Scientist: How does a nanobody grip a largely helical surface where oily leucine and methionine side chains lie among arginines and polar groups? That is the problem posed by this site on the anti-sigma factor antagonist from Streptomyces.

The target sequence is: MEDANIPAPAAGPLGRQYASGPSWVVEAHGDVDMETLEPLEAALTAAAAVHGLLVLDATRVTFADSSCLNMLMRVRRLVELRIVAPSGRLMRMLELTGADQILAVHPDVTAATATAQT

The starting nanobody is: QLQLVESGGGLVQAGGSMRLSCAASGSSSAQYRGWHRQAPGKQRELVAAIFNPFPVYQDSVKGRFTISRDNTKNTVYLQMNSLKVEDTAVYYCARADESGDGLNPYWGQGTQVTVSS

Folding the sequences together gives this model.
């Protein structure tokens, strides 16, 4: 019972990270909002210091709000950032704001890395 | 009901400067404030935006255009310097608030900017 106070890991949207050709892939899942995004942004920011091309795999993201969009713009100022499979809600926000003209959107990781000679 | 009114457009010679204004009527805590443009025969494109609070620019205007806001007047500005003929377009201001289905957009009616050589 002495371990009853071990903090549970915060439920967070950050998943696996791995290399795919010249790019660094960061997977996200679940909700990405002001209460949850910090671990994901921290990982993307750390990766931006080391890699020249990041791919955010949003295939398993179920909800994103404007704080997620703001996070993407903050990361994009640091490094080239591509987005894979944004949800319908996230995609509508990207299109409405024109952010999809700043971030490259791809249907899958293979497509996002196939043109990585930038 | 939120309404957006653009002003400041018109005719300007290449190399010149122009400032667009977008005044909002009504209460507005907005998550997005931006300027878009549409040239004849082309799709509307982002020019500059504030993604609360950071500005972002299309590459073709970076260094020449500056977006800013004045919260006391509920107004967003686009300062355009070193204008080129390819900047000729109808310029639209946009604002958006968070909603259950994403962002709820509001658009102005547009103001023409014409850059002559």
């Amino acid at each position: 019972m002495e371990d009853a106070n071990i903090p549970a890991p915060a439920a967070g949207p950050l998943g696996r990270q791995y290399a795919s050709g010249p790019s660094w892939v960061v997977e996200a899942h679940g909700d990405v909002d002001m209460e949850t995004l910090e671990p994901l942004e921290a990982a993307l920011t750390a990766a931006a210091a080391v890699h020249g091309l990041l791919v955010l795999d949003a295939t398993r993201v179920t909800f994103a709000d404007s704080s997620c969009l703001n996070m993407l713009m903050r990361v994009r100022r640091l490094v080239e950032l591509r987005i894979v499979a944004p949800s319908g809600r996230l995609m509508r926000m990207l299109e409405l704001t024109g952010a999809d003209q700043i971030l490259a959107v791809h249907p899958d990781v293979t497509a996002a890395t196939a043109t990585a000679q930038t | 009901q939120l309404q957006l009114v653009e002003s400041g457009g018109g005719l300007v010679q290449a190399g010149g400067s122009m400032r667009l204004s977008c005044a909002a009527s009504g209460s507005s805590s907005a998550q997005y404030r931006g300027w878009h443009r549409q040239a004849p025969g082309k799709q509307r494109e982002l020019v500059a935006a504030i993604f609360n609070p950071f500005p972002v620019y299309q590459d073709s205007v970076k260094g020449r255009f500056t977006i800013s806001r004045d919260n006391t007047k509920n107004t967003v500005y686009l300062q355009m310097n070193s204008l080129k003929v390819e900047d000729t377009a109808v310029y639209y201001c946009a604002r958006a608030d968070e909603s259950g289905d994403g962002l709820n957009p509001y658009w102005g009616q547009g103001t023409q900017v014409t850059v002559s050589s």

Colleague: It has to cover the oily parts while leaving polar groups with partners or water. All structures and binding outcomes here are computed predictions, not measurements. Numbering runs sequentially along each chain, and every swap is in the binder.

Scientist: What happens with phenylalanine 51 to valine in CDR2, plus glycine 102 to glutamate in CDR3?

Colleague: That variant comes out far behind the start in the prediction. Phe51 lies against the target's Leu69, Met73, Thr97 and Ala99, while the binder's Gly102 only grazes target Arg89 and Met93. The variant cannot be placed reliably. Valine may be too short to cover that patch, but either swap could be responsible.

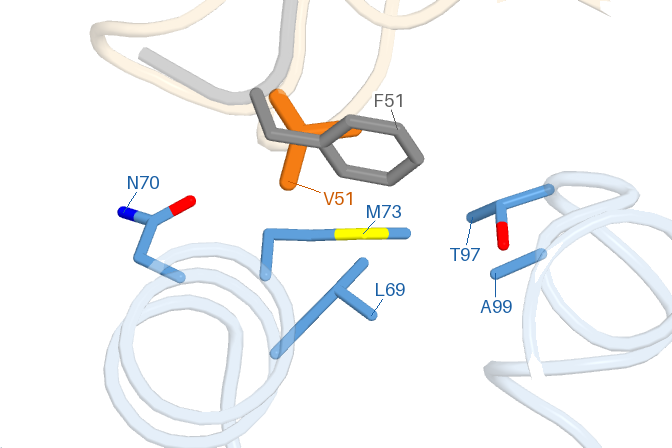
Phenylalanine 51 to valine, with the old side chain gray, the new one orange, and target residues including Leu69, Met73 and Thr97 blue. Here and below, any dashes link polar atoms that lie close in one sampled model; the description keeps to bonds found in a majority of the models.

Scientist: And phenylalanine 51 to tyrosine, with glutamate 98 to arginine in CDR3?

Colleague: The prediction puts it far behind too, with no dependable binding position. Glu98 hydrogen-bonds to the side chain and backbone of target Ser66 and forms a salt bridge with target Arg89. Arginine could turn that attraction into repulsion, and tyrosine brings a hydroxyl to a mostly oily patch. Their effects can't be separated.

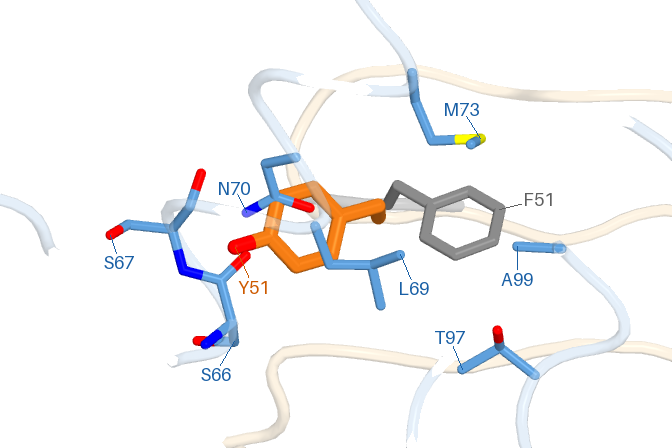
Phenylalanine 51 to tyrosine, overlaid on the earlier design's pose, with target Leu69, Met73 and Thr97.

Scientist: What about asparagine 52 to glycine in CDR2?

Colleague: It comes out ahead in the prediction and becomes the working design. Both residues only brush the target's Asn70, so contacts don't explain the gain. Glycine allows more backbone angles, which may help the loop settle.

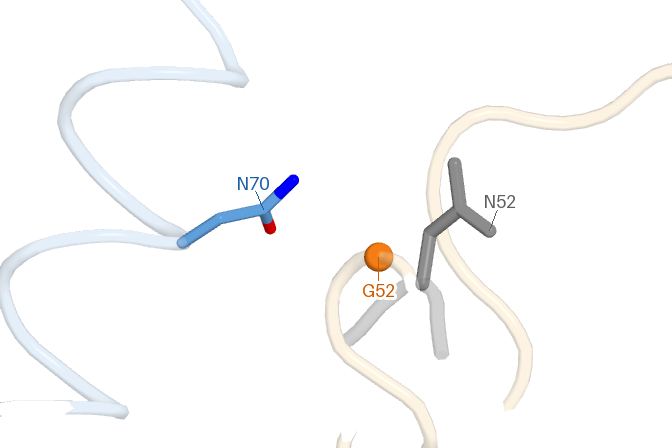
Asparagine 52 to glycine, beside target Asn70.

Scientist: Suppose we pair phenylalanine 51 to methionine with glutamate 98 to asparagine?

Colleague: That falls far behind the working design in the prediction, and its placement is uncertain. Methionine is oily but lacks the flat ring that meets target Leu69, Met73 and Thr97. Asparagine can hydrogen-bond but has no charge to pair with target Arg89. Either loss might matter.

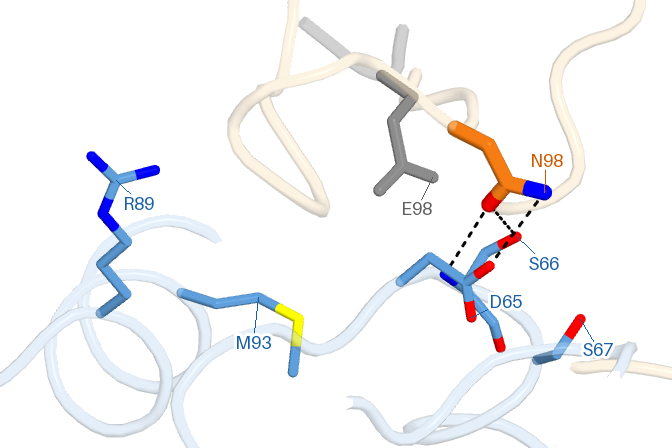
Glutamate 98 to asparagine, with target Asp65, Ser66 and Arg89.

Scientist: How does proline 105 to threonine, in CDR3, fare?

Colleague: It comes out behind in the prediction. Pro105 rests against the target's Leu96, which threonine hardly reaches, and the binder's Gln31 also loses its packing against target Ser66. Proline's ring probably offers both a nonpolar surface and useful stiffness.

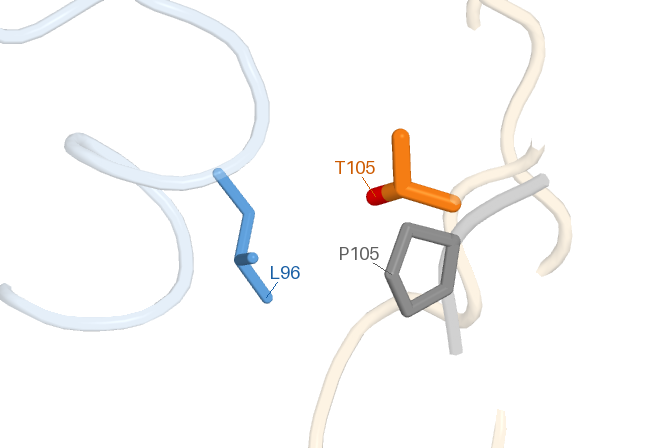
Proline 105 to threonine, beside target Leu96.

Scientist: And valine 56 to tyrosine in CDR2, with glycine 100 to glutamine in CDR3?

Colleague: In the prediction, this pair lands behind. Val56 touches target Met73, and tyrosine reaches Ile102 as well. However, the binder's Gly100 makes a backbone hydrogen bond to target Arg89, which glutamine merely skims. The cost could come from that lost bond, the bulkier ring, or both.

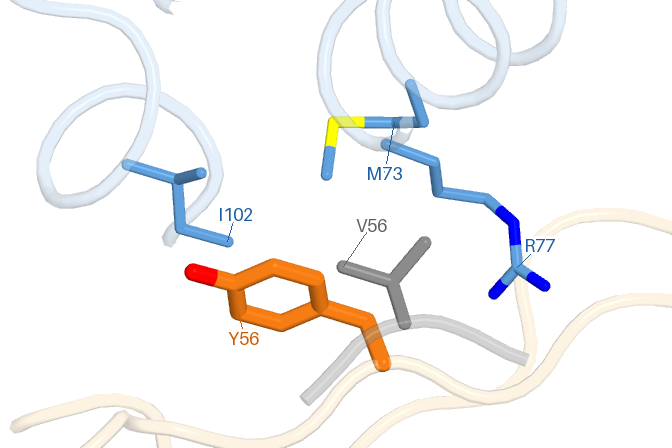
Valine 56 to tyrosine, with target Met73, Arg77 and Ile102.

Scientist: What of phenylalanine 54 to valine in CDR2, with serine 99 to aspartate in CDR3?

Colleague: This variant comes out ahead in the prediction, so both swaps join Gly52 in the working design. Phe54 leans on target Arg74 and Arg77, and the smaller valine keeps both while adding Met73. Asp99 gives up serine's backbone hydrogen bond to target Arg89 and stays only in glancing contact, though its negative charge may suit that neighbor. Neither swap can take the credit alone.

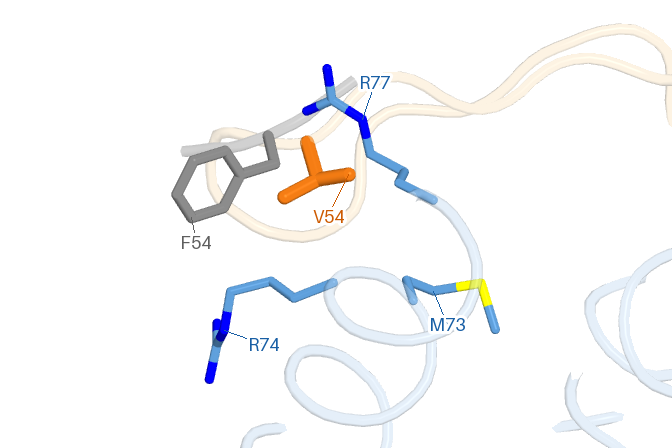
Phenylalanine 54 to valine, with target Met73, Arg74 and Arg77.

Scientist: What happens with proline 55 to asparagine in CDR2 and leucine 103 to glycine in CDR3?

Colleague: They come out far behind in the prediction, without a trustworthy complex. Pro55 scarcely meets target Arg77, whereas the binder's Leu103 nestles against target Met93. Glycine removes that oily side chain, and both swaps could loosen their loops.

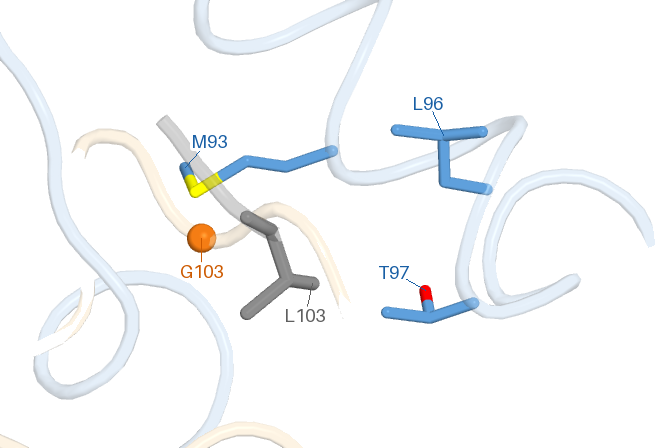
Leucine 103 to glycine, with target Met93, Leu96 and Thr97.

Scientist: And valine 54 to tyrosine alongside valine 56 to isoleucine?

Colleague: Far behind again in the prediction. Both valines touch the target's Met73, and the one at 54 also meets its Arg74 and Arg77. No reliable arrangement emerges for the variant. Enlarging both may crowd this helix, although earlier designs accommodate phenylalanine at 54, so a ring there isn't ruled out.

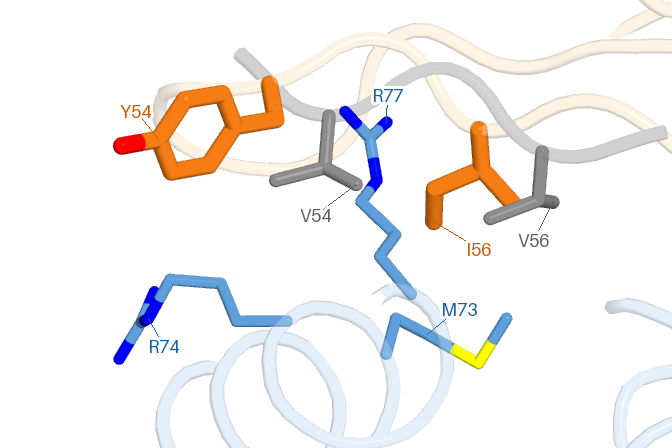
Valine 54 to tyrosine and valine 56 to isoleucine, with target Met73, Arg74 and Arg77.

Scientist: What about tyrosine 57 to leucine in CDR2?

Colleague: It comes out about level in the prediction, and the working design keeps tyrosine. Either side chain only grazes the target's Ile102, which suggests there is little packing here to gain or lose.

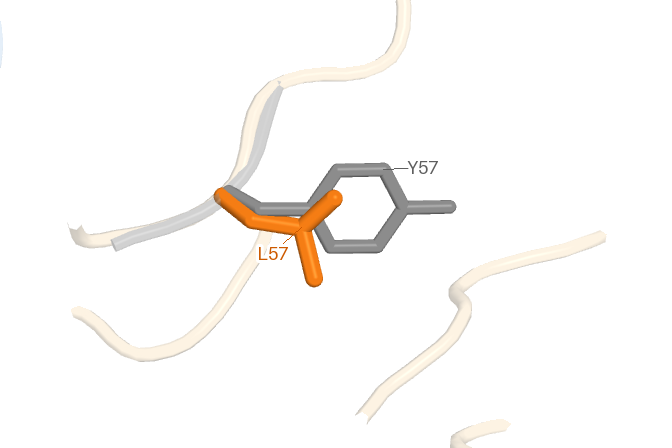
Tyrosine 57 to leucine, with no target residue close enough to draw.

Scientist: How does valine 56 to tyrosine do by itself?

Colleague: Alone, it comes out far behind in the prediction. It again keeps target Met73 and adds Ile102, so the contacts don't account for the drop. Both variants carrying this tyrosine trail, on different backgrounds, which hints that the ring fits awkwardly. Touching more of the target need not mean fitting it better.

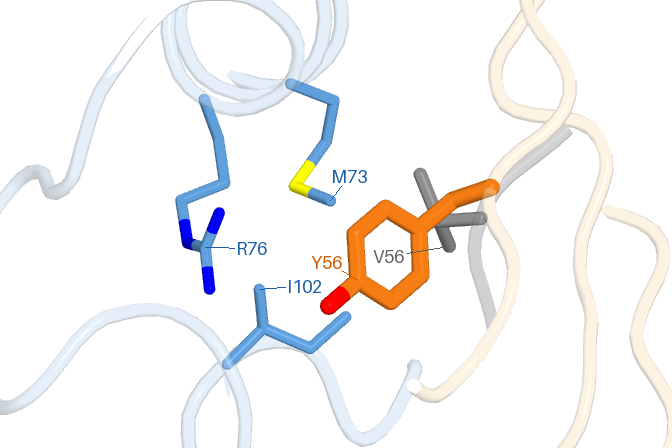
Valine 56 to tyrosine, with target Met73, Arg76 and Ile102.

Scientist: And glutamine 31 to leucine in CDR1, with valine 54 to proline?

Colleague: The prediction leaves that variant far behind, with no convincing placement. In the working design, Gln31 lightly touches target Ser66 and Asn70, polar neighbors that may suit leucine poorly. Proline restricts the backbone and could disturb the fit valine has against target Met73, Arg74 and Arg77.

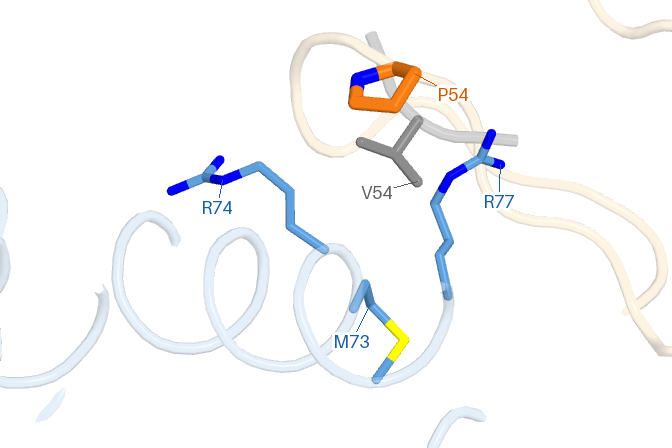
Valine 54 to proline, with target Met73, Arg74 and Arg77.

Scientist: What of tyrosine 32 to arginine in CDR1, plus proline 105 to alanine?

Colleague: Together they come out far behind in the prediction. Tyr32 presses on the target's Thr97 and hydrogen-bonds to its backbone, while the binder's Pro105 covers neighboring target Leu96. The new contacts are too uncertain to describe, but the swaps plausibly weaken two holds on the same short stretch.

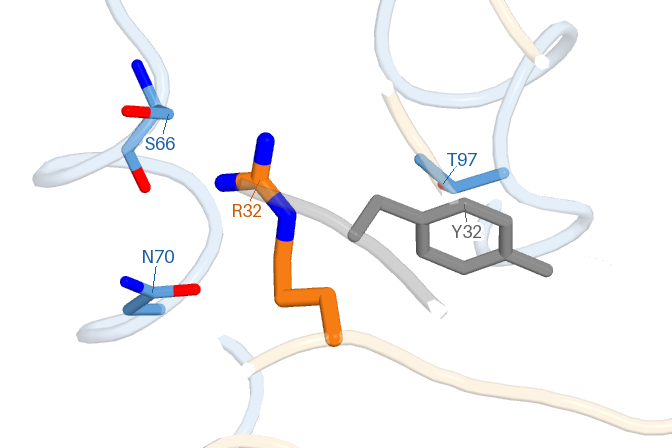
Tyrosine 32 to arginine, with target Ser66, Asn70 and Thr97.

Scientist: What does phenylalanine 51 to histidine do?

Colleague: It drops far behind in the prediction, and this time position 51 is the only change. Phenylalanine spans target Leu69, Met73, Thr97 and Ala99, whereas with histidine the nanobody has no clear binding position. Histidine is aromatic but smaller and more polar, so the patch seems to need a nonpolar ring.

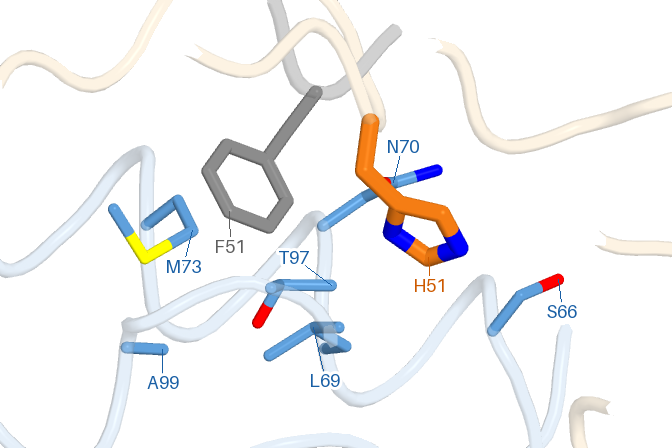
Phenylalanine 51 to histidine, with target Leu69, Met73, Thr97 and Ala99.

Scientist: And proline 53 to threonine with tyrosine 57 to arginine, both in CDR2?

Colleague: That pair comes out ahead in the prediction, and both enter the working design. Position 53 has no lasting target contact before or after, and arginine loses tyrosine's faint touch on target Ile102. Meanwhile, the binder's Val56 gains packing against that isoleucine. The benefit may be indirect, through loop shape, and could come from either swap.

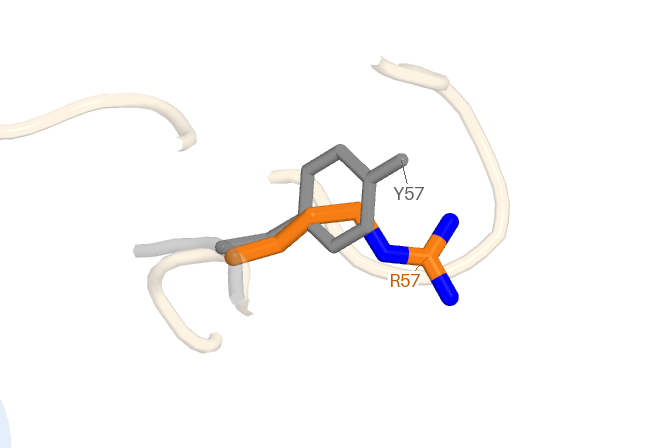
Tyrosine 57 to arginine, with no target residue near enough to show.

Scientist: How about tyrosine 32 to leucine?

Colleague: In the prediction it comes out far behind. Tyrosine's packing and backbone hydrogen bond at target Thr97 give way to faint contacts with target Leu69, Asn70 and Thr97. The binder's Gln31 and Val56 also lose their packing against target Ser66 and Ile102, respectively. Tyrosine's ring and hydroxyl may therefore help seat the wider interface.

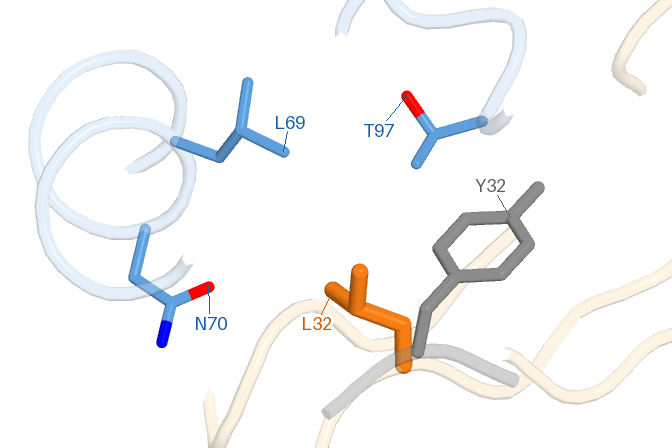
Tyrosine 32 to leucine, with target Leu69, Asn70 and Thr97.

Scientist: Which design stands best overall?

Colleague: The one carrying asparagine 52 to glycine, proline 53 to threonine, phenylalanine 54 to valine, tyrosine 57 to arginine and serine 99 to aspartate. It comes out far ahead of the start in the prediction, with a confidently modelled interface.

Its sequence is: QLQLVESGGGLVQAGGSMRLSCAASGSSSAQYRGWHRQAPGKQRELVAAIFGTVPVRQDSVKGRFTISRDNTKNTVYLQMNSLKVEDTAVYYCARADEDGDGLNPYWGQGTQVTVSS

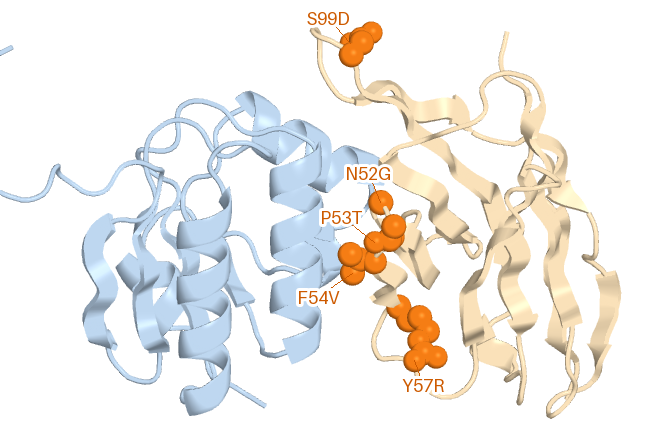
The whole final complex, with the target pale blue, the binder pale orange, and side chains that differ from the start as orange spheres.

Scientist: So what does this target want from a binder?

Colleague: The predictions favor two aromatic anchors, each supported by a single swap: Phe51 on the target patch around Leu69, Met73 and Ala99, and Tyr32 with its hydrogen bond to the backbone of target Thr97. Beside them, they favor compact nonpolar side chains, with the binder's Val54 and Val56 sharing target Met73.

In CDR3, they favor Pro105 against target Leu96. The binder's Leu103 on target Met93 and its acidic Glu98 at target Ser66 and Arg89 also look worth keeping, although that evidence comes from paired swaps and the glutamate sits near the target's like-charged Asp65. Framework Leu46 meets target Gly98, Gln101 and Ile102, but no variant tests it.

The predictions argue against shrinking the anchors, adding polarity at 51, placing tyrosine at 56 or trading away proline at 105. They leave more freedom at binder positions 52, 53 and 57, which have little contact with the target but may shape the loop that carries so much of the interface.